Engineer: The target is a WXG100 family type VII secretion target from Pseudonocardia, with this sequence: MTDYPPATMRVSPRALPAMRAAYDRALDDLGAELRALRDVGHLAGPWLGDPVSQETFEFYNRRVMDAPDGPYHALLAYEAELVRVRDQLATMEADYRRTEGENVELWGRRL

The starting binder is this nanobody: EVQLVESGGGLVQAGGSLRLSCVASGITIRNHLLAWYRQPPGNERDWVATIGHSYTDYADSVKGRFTVSRDNAKNTLYLQMNSLEPEDTATYYCWDHSAKIWGQGTLVTVSS

Modelled complex:
Amino acid sequence: MTDYPPATMRVSPRALPAMRAAYDRALDDLGAELRALRDVGHLAGPWLGDPVSQETFEFYNRRVMDAPDGPYHALLAYEAELVRVRDQLATMEADYRRTEGENVELWGRRL
Amino acid sequence: EVQLVESGGGLVQAGGSLRLSCVASGITIRNHLLAWYRQPPGNERDWVATIGHSYTDYADSVKGRFTVSRDNAKNTLYLQMNSLEPEDTATYYCWDHSAKIWGQGTLVTVSS
Repeated sequence: MTDYPPATMRVSPRALPAMRAAYDRALDDLGAELRALRDVGHLAGPWLGDPVSQETFEFYNRRVMDAPDGPYHALLAYEAELVRVRDQLATMEADYRRTEGENVELWGRRL
Repeated sequence: EVQLVESGGGLVQAGGSLRLSCVASGITIRNHLLAWYRQPPGNERDWVATIGHSYTDYADSVKGRFTVSRDNAKNTLYLQMNSLEPEDTATYYCWDHSAKIWGQGTLVTVSS
């Protein structure tokens, strides 16, 4: 791993699986909430069928849900950043396990 | 040097199909929030589809006809467009929200 975390963060190898699992659970919960939010936002049509209701619905969908710089896509981008942290923890976990396996093999050869 | 390049656009008859590609260079799109937008002639850019970590999502006008996907090994985002209609005529853009970059666009023209 070419980019170690800053020295301000120390992670015990024994803590890595629990941390990754905690991120997995948080991502599952967040993903479910984001899908529910999308379904309400996009599936809700103009209730009254009048021009004001239609304009409000179109503005909401265009600016809040659809816009690339709008709040819904900002929340999706936050989810993507949590995935990156989770993947970094998983990589660290795999690296520690590989190093631990090499040490066990070395000990076995010496003993 | 970081860029997204769309391809696969062209002229197609109504009812036909096209597959658009968006190849990223200078960045890796693994786990990025990616989307397709389209700009019909003389109109604003409209959202088409988004692919994220936990889901894909589509505008109602294309749901069931279009499929967004990605191939991380090829660093490429795809849009499969089936049952094309004249209203799908637009310049199609890929968007990488994580990197804040747009592609240059590829023109799709659907004739009746």

How does it sit on the target?

Analyst: It has no reliably predicted placement, so its contacts can't be assigned. All structures here are computed, and each mutation's effect is inferred from how the predicted interface is rated, not from measurement. Residues are numbered sequentially along each chain, without an antibody scheme.

Engineer: With that design as the current lead, what does T50M do in CDR2?

Analyst: T50M is predicted to destabilize the complex. Methionine replaces a short, hydroxyl-bearing side chain with a long, flexible one. Neither version settles convincingly on the target, so no contact explains the loss.

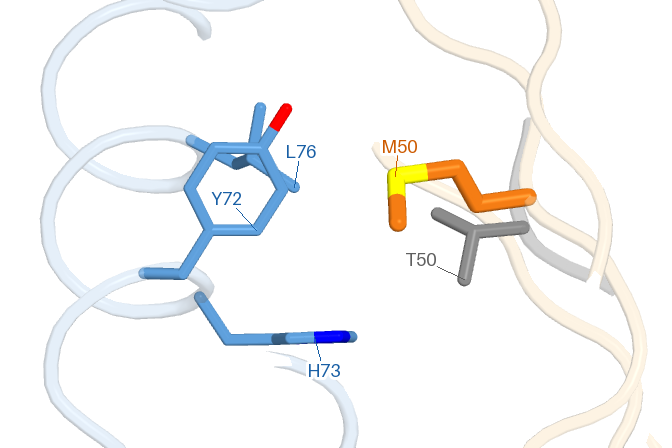
T50M is shown with the old side chain in gray, the new one in orange, and target residues Y72, H73 and L76 in blue. The close-ups each come from a single predicted structure, whose polar contacts are dashed; the discussion ignores those that don't recur across predictions.

Engineer: What about R30S/N31D/S98N, spanning CDR1 and CDR3?

Analyst: That candidate is expected to be a weaker binder. CDR1 loses a positive charge and gains a negative one, while CDR3 gains an amide. The placement stays uncertain, and no single mutation can be blamed.

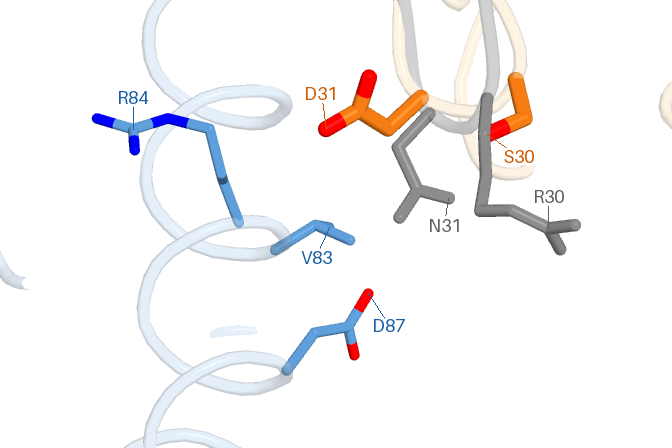
The binder's N31D and R30S appear with target residues V83, R84 and D87.

Engineer: And N31G alone?

Analyst: Predicted affinity is about unchanged, so the starting design remains the current lead. This candidate does have a modelled placement, with G31 grazing the target's A80 and R84, but glycine has no side chain to bury there.

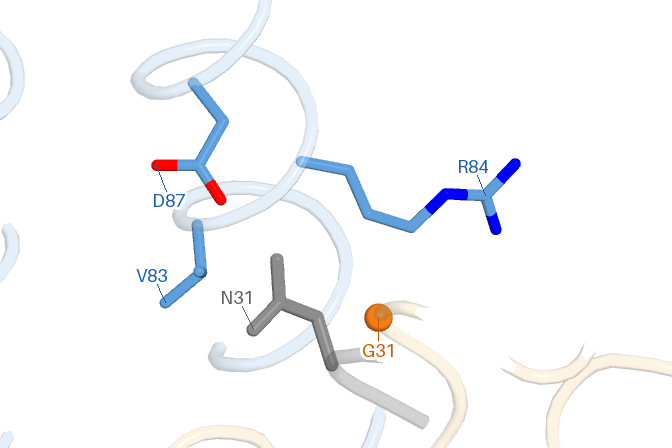
N31G is drawn beside the target's V83, R84 and D87.

Engineer: Further along CDR1, how does L33F fare?

Analyst: The calculation disfavors it. Phenylalanine keeps the position hydrophobic while adding a bulky, rigid ring. Without a dependable arrangement before or after, the cause remains open.

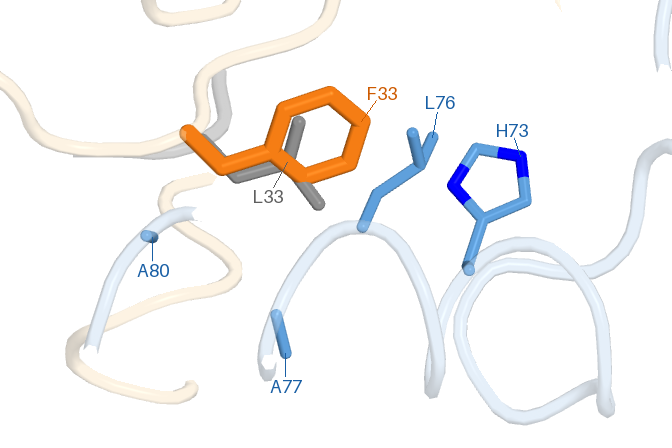
L33F appears with target residues H73, L76, A77 and A80.

Engineer: What does L33I do at the same position?

Analyst: Predicted affinity decreases. Isoleucine is the same size as leucine but branches closer to the backbone. The reshaped side chain still leaves the nanobody without trustworthy contacts to interpret.

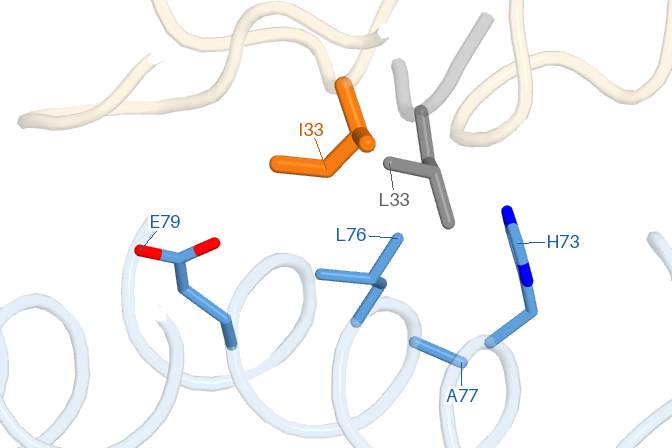
L33I is shown alongside the target's H73, L76, A77 and E79.

Engineer: Back in CDR2, what about T50S?

Analyst: It is inferior by the score, and T50 stays. Serine keeps threonine's hydroxyl and drops its methyl group, but the complex is too uncertain to show what that methyl contributes.

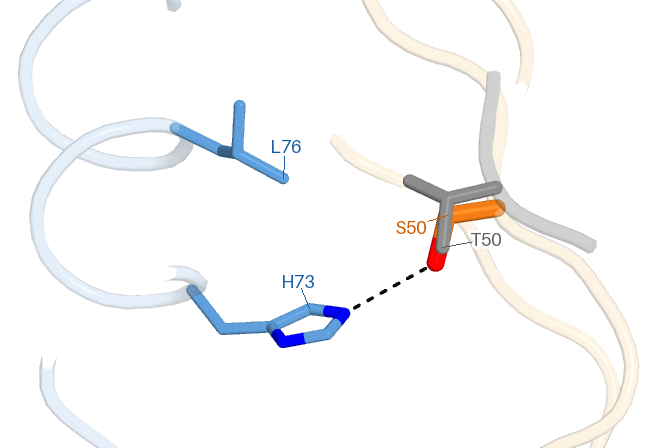
T50S is drawn with target residues H73 and L76.

Engineer: How does L33A compare?

Analyst: L33A is expected to be a stronger binder and becomes the current lead. The nanobody now takes a defined position, with A33 resting against L76 on a target helix. Since leucine, isoleucine and phenylalanine all do less well, a small side chain probably lets the surrounding binder surface fit more closely against that helix.

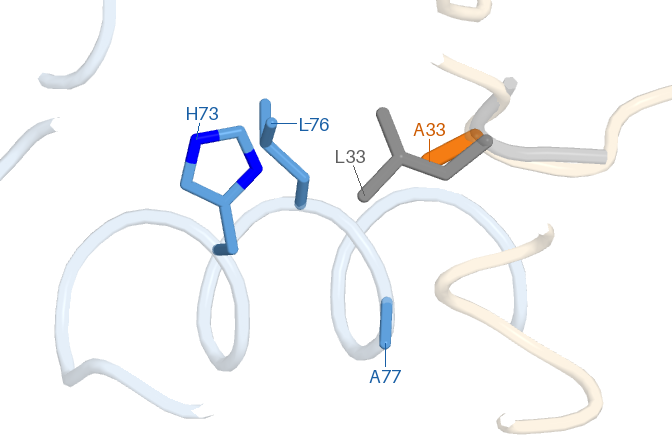
L33A appears beside the target's H73, L76 and A77.

Engineer: With A33 carried forward, what does T50D/S54D/Y55F do to CDR2?

Analyst: The candidate is level by the score and isn't kept. The binder's T50 only brushes target H73 and L76, whereas D50 hydrogen-bonds to H73 and packs against L76. Binder S54 lightly touches target G31, R35 and E79, and D54 puts a negative charge near that acidic E79. At binder position 55, phenylalanine keeps tyrosine's contact with target R38 but exchanges R35 for L76. New bonding may offset charge repulsion, though the combination can't separate those effects.

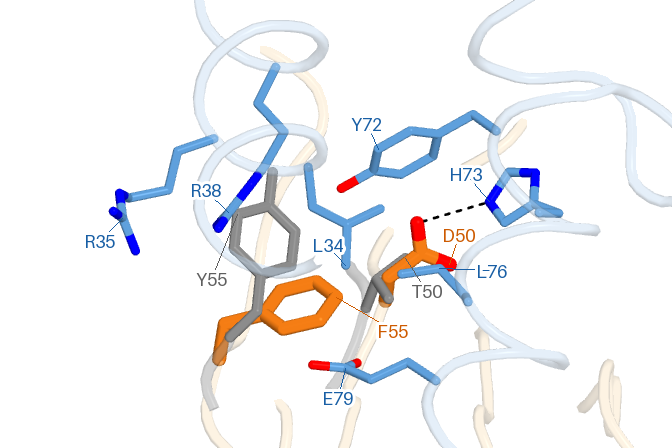
Y55F and T50D are shown with target residues L34, R35, R38, Y72, H73, L76 and E79.

Engineer: What about D57V, also in CDR2?

Analyst: It is predicted to destabilize the complex. The binder's D57 both lies against target R38 and forms a salt bridge with it, and valine retains only the packing. Elsewhere, binder Y37 gains a hydrogen bond to target H73, while binder Y55 gains packing with target L34 and a hydrogen bond to E79. Those additions apparently don't compensate for removing the aspartate.

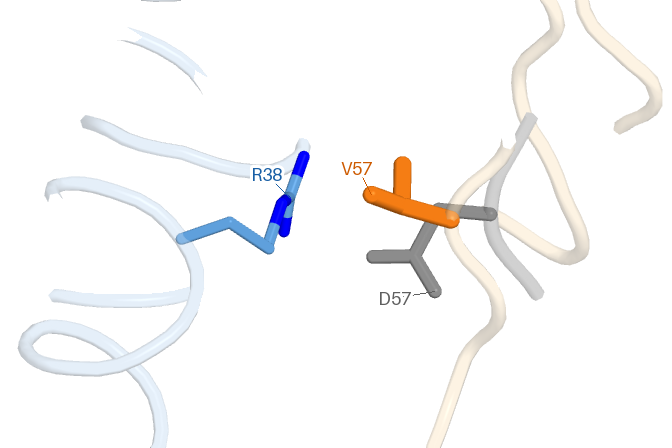
D57V is drawn next to the target's R38.

Engineer: How does R30K fare in CDR1?

Analyst: The calculation has no real preference, so R30 stays. Arginine forms a salt bridge with target D87, while lysine, despite its matching charge, finds no consistent partner. Packing between binder W47 and target R38 also disappears. Neither contact seems to contribute much in this setting.

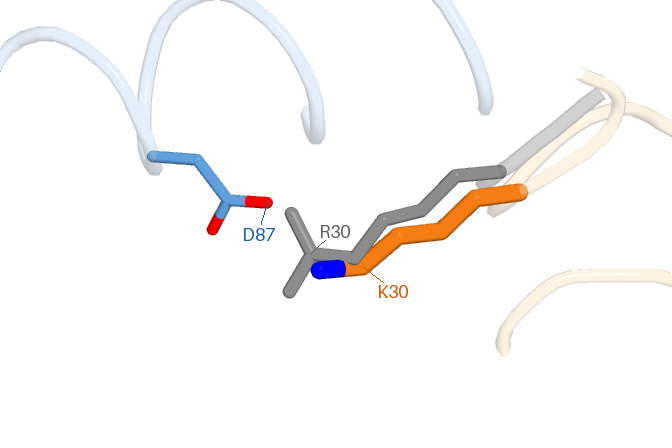
R30K appears with the target's D87.

Engineer: And S98D in CDR3?

Analyst: Predicted affinity decreases. Serine skims the target's A77 and A80, and with aspartate the nanobody can no longer be placed reliably. One plausible reason is that alanine side chains offer nothing to compensate a charge partly shielded from water.

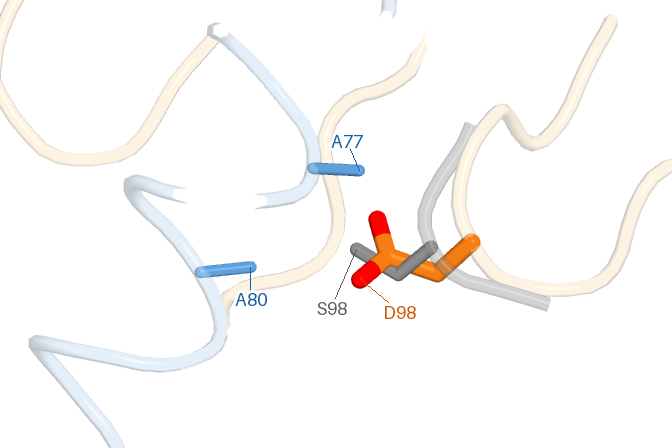
S98D is shown beside target residues A77 and A80.

Engineer: What happens with S54Y in CDR2?

Analyst: That candidate is expected to be a weaker binder. Serine's light contacts with target G31, R35 and E79 give way to an uncertain arrangement of the whole complex. The spot may lack room for a large ring, which would fit with the smaller aspartate being tolerated in the earlier combination.

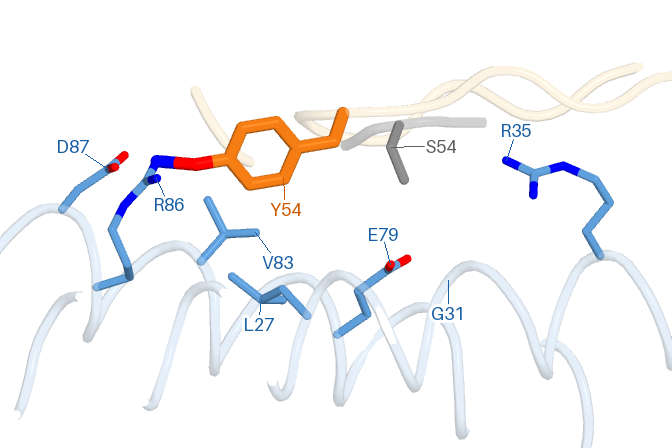
S54Y is drawn among target residues including G31, R35, E79 and V83.

Engineer: Next door, what does Y55I do?

Analyst: Predicted affinity increases greatly, making this the current lead. Tyrosine lies against the target's R35 and R38. Isoleucine keeps both and adds target L34, Y72 and L76, suggesting that its compact, branched shape fits the hydrophobic patch between the helices better than a flat ring does.

The surroundings shift too. Binder W47 and T50 gain packing against target H73, and the backbone of binder T56 hydrogen-bonds to target R38. That arginine loses its contact with binder W47 and its salt bridge to binder D57, so the charge pair appears dispensable in this arrangement.

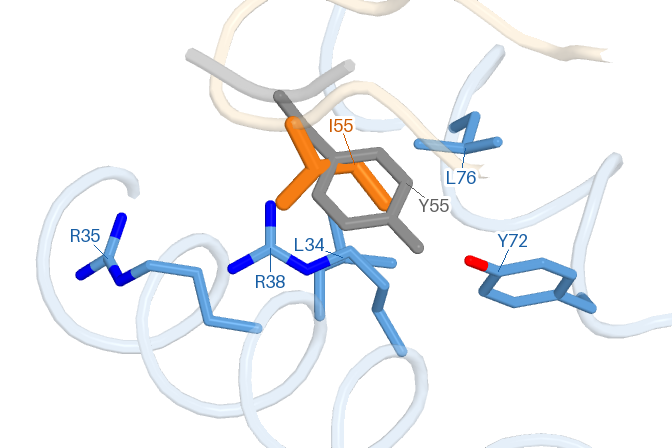
Y55I appears with the target's L34, R35, R38, Y72 and L76.

Engineer: On top of A33 and I55, how does N31I/H97F/S98N compare?

Analyst: It is predicted to stabilize the complex, and all three mutations join the current lead. In CDR1, asparagine at 31 contacts target V83, while isoleucine reaches R84 as well. In CDR3, F97 preserves histidine's packing against target P68 and H73 but gives up its hydrogen bond to the P68 backbone. Where binder S98 only grazes the target, N98 presses against target A77 and hydrogen-bonds to its backbone. The salt bridge from binder R30 to target D87 also reappears.

Fuller packing and the new bonds could explain the gain, but no mutation earns individual credit. S98N also occurs in an earlier, disfavored combination.

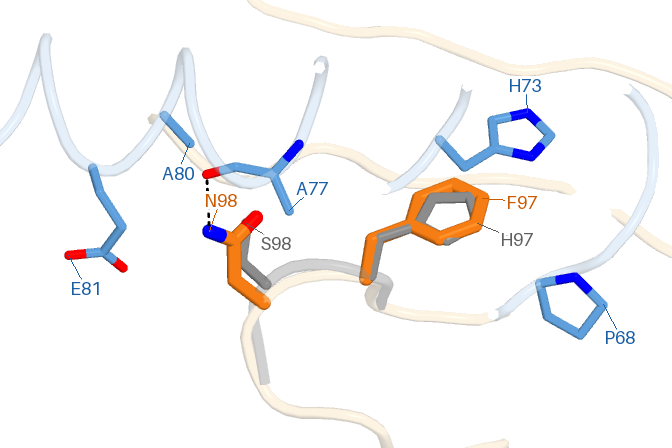
H97F and S98N are shown with target residues P68, H73, A77, A80 and E81.

Engineer: What about T56S in CDR2?

Analyst: Expected binding strength is much the same, and T56 is retained. Both residues hydrogen-bond to target R38 through their own backbone, which probably explains why the methyl group matters little. An added hydrogen bond from binder W47 to target H73 brings no evident advantage.

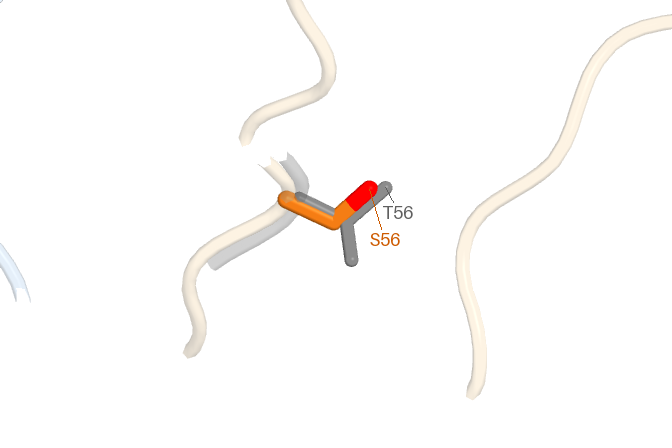
T56S is shown with no target residue near enough to be drawn.

Engineer: And R30Y in CDR1?

Analyst: It roughly ties with the current lead by the score, so arginine stays. The salt bridge to target D87 becomes a hydrogen bond from tyrosine. Together with R30K, this suggests that the position doesn't depend on a charge pair.

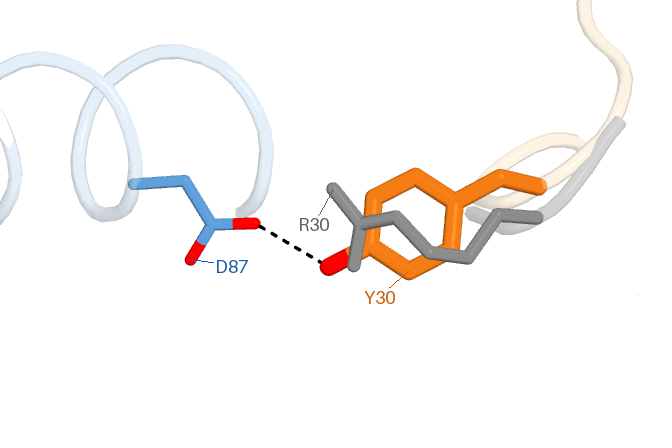
R30Y is drawn beside the target's D87.

Engineer: What does A33I do in this background?

Analyst: The calculation strongly disfavors it. Alanine contacts target L76, and isoleucine adds A80, but other parts of the interface suffer. Binder I55 loses its packing with target Y72, binder D57 loses its hydrogen bond to that same tyrosine, and binder N98 no longer rests against target A77. The extra bulk probably props the surfaces apart, gaining a local contact at the expense of CDR2 and CDR3.

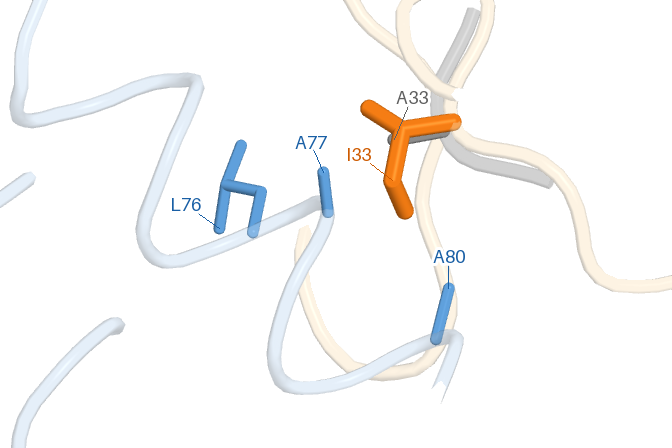
A33I appears with target residues L76, A77 and A80.

Engineer: Which candidate is best overall?

Analyst: The one carrying N31I/L33A/Y55I/H97F/S98N. It is expected to be a far stronger binder than the start, and its interface is confidently predicted. Its sequence is: EVQLVESGGGLVQAGGSLRLSCVASGITIRIHALAWYRQPPGNERDWVATIGHSITDYADSVKGRFTVSRDNAKNTLYLQMNSLEPEDTATYYCWDFNAKIWGQGTLVTVSS

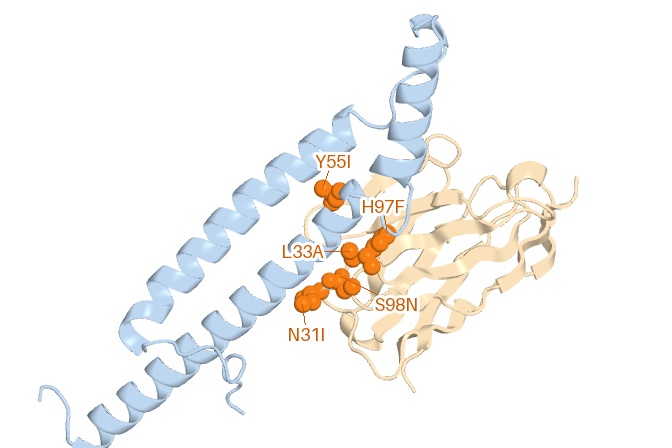
The whole final complex is shown with the target in pale blue, the binder in pale orange, and side chains that differ from the start as orange spheres.

Engineer: What does this target want from a binder?

Analyst: The predictions most clearly favor a small side chain at binder position 33, alanine against target L76, and a branched hydrophobe at 55, isoleucine among target L34, R35, R38, Y72 and L76. As a group, they also favor hydrophobic I31 against target V83 and R84, aromatic F97 against target P68 and H73, and the amide of N98 at the backbone of target A77.

CDR2 supplies much of the remaining modelled interface. Its T50 hydrogen-bonds to target H73, its H53 lies against target E79 and V83, and its small, polar S54 bonds to E79. Its T56 backbone holds target R38, and its D57 bonds to target Y72. Aromatic residues, mostly from the framework, complete the surface: binder Y37, W95 and W102 gather around target P68, while binder W47 meets target H42, D66 and H73. No candidate varies those aromatics, so their importance rests on contacts alone.

The calculations tolerate lysine or tyrosine at binder position 30 and serine at 56. They disfavor bulk at 33, tyrosine at 54, valine at 57, aspartate at 98 and, in the starting background, methionine or serine at 50. Overall, they favor filling the target's hydrophobic patch from position 55 while keeping position 33 small enough for the neighbouring loops to reach the helices.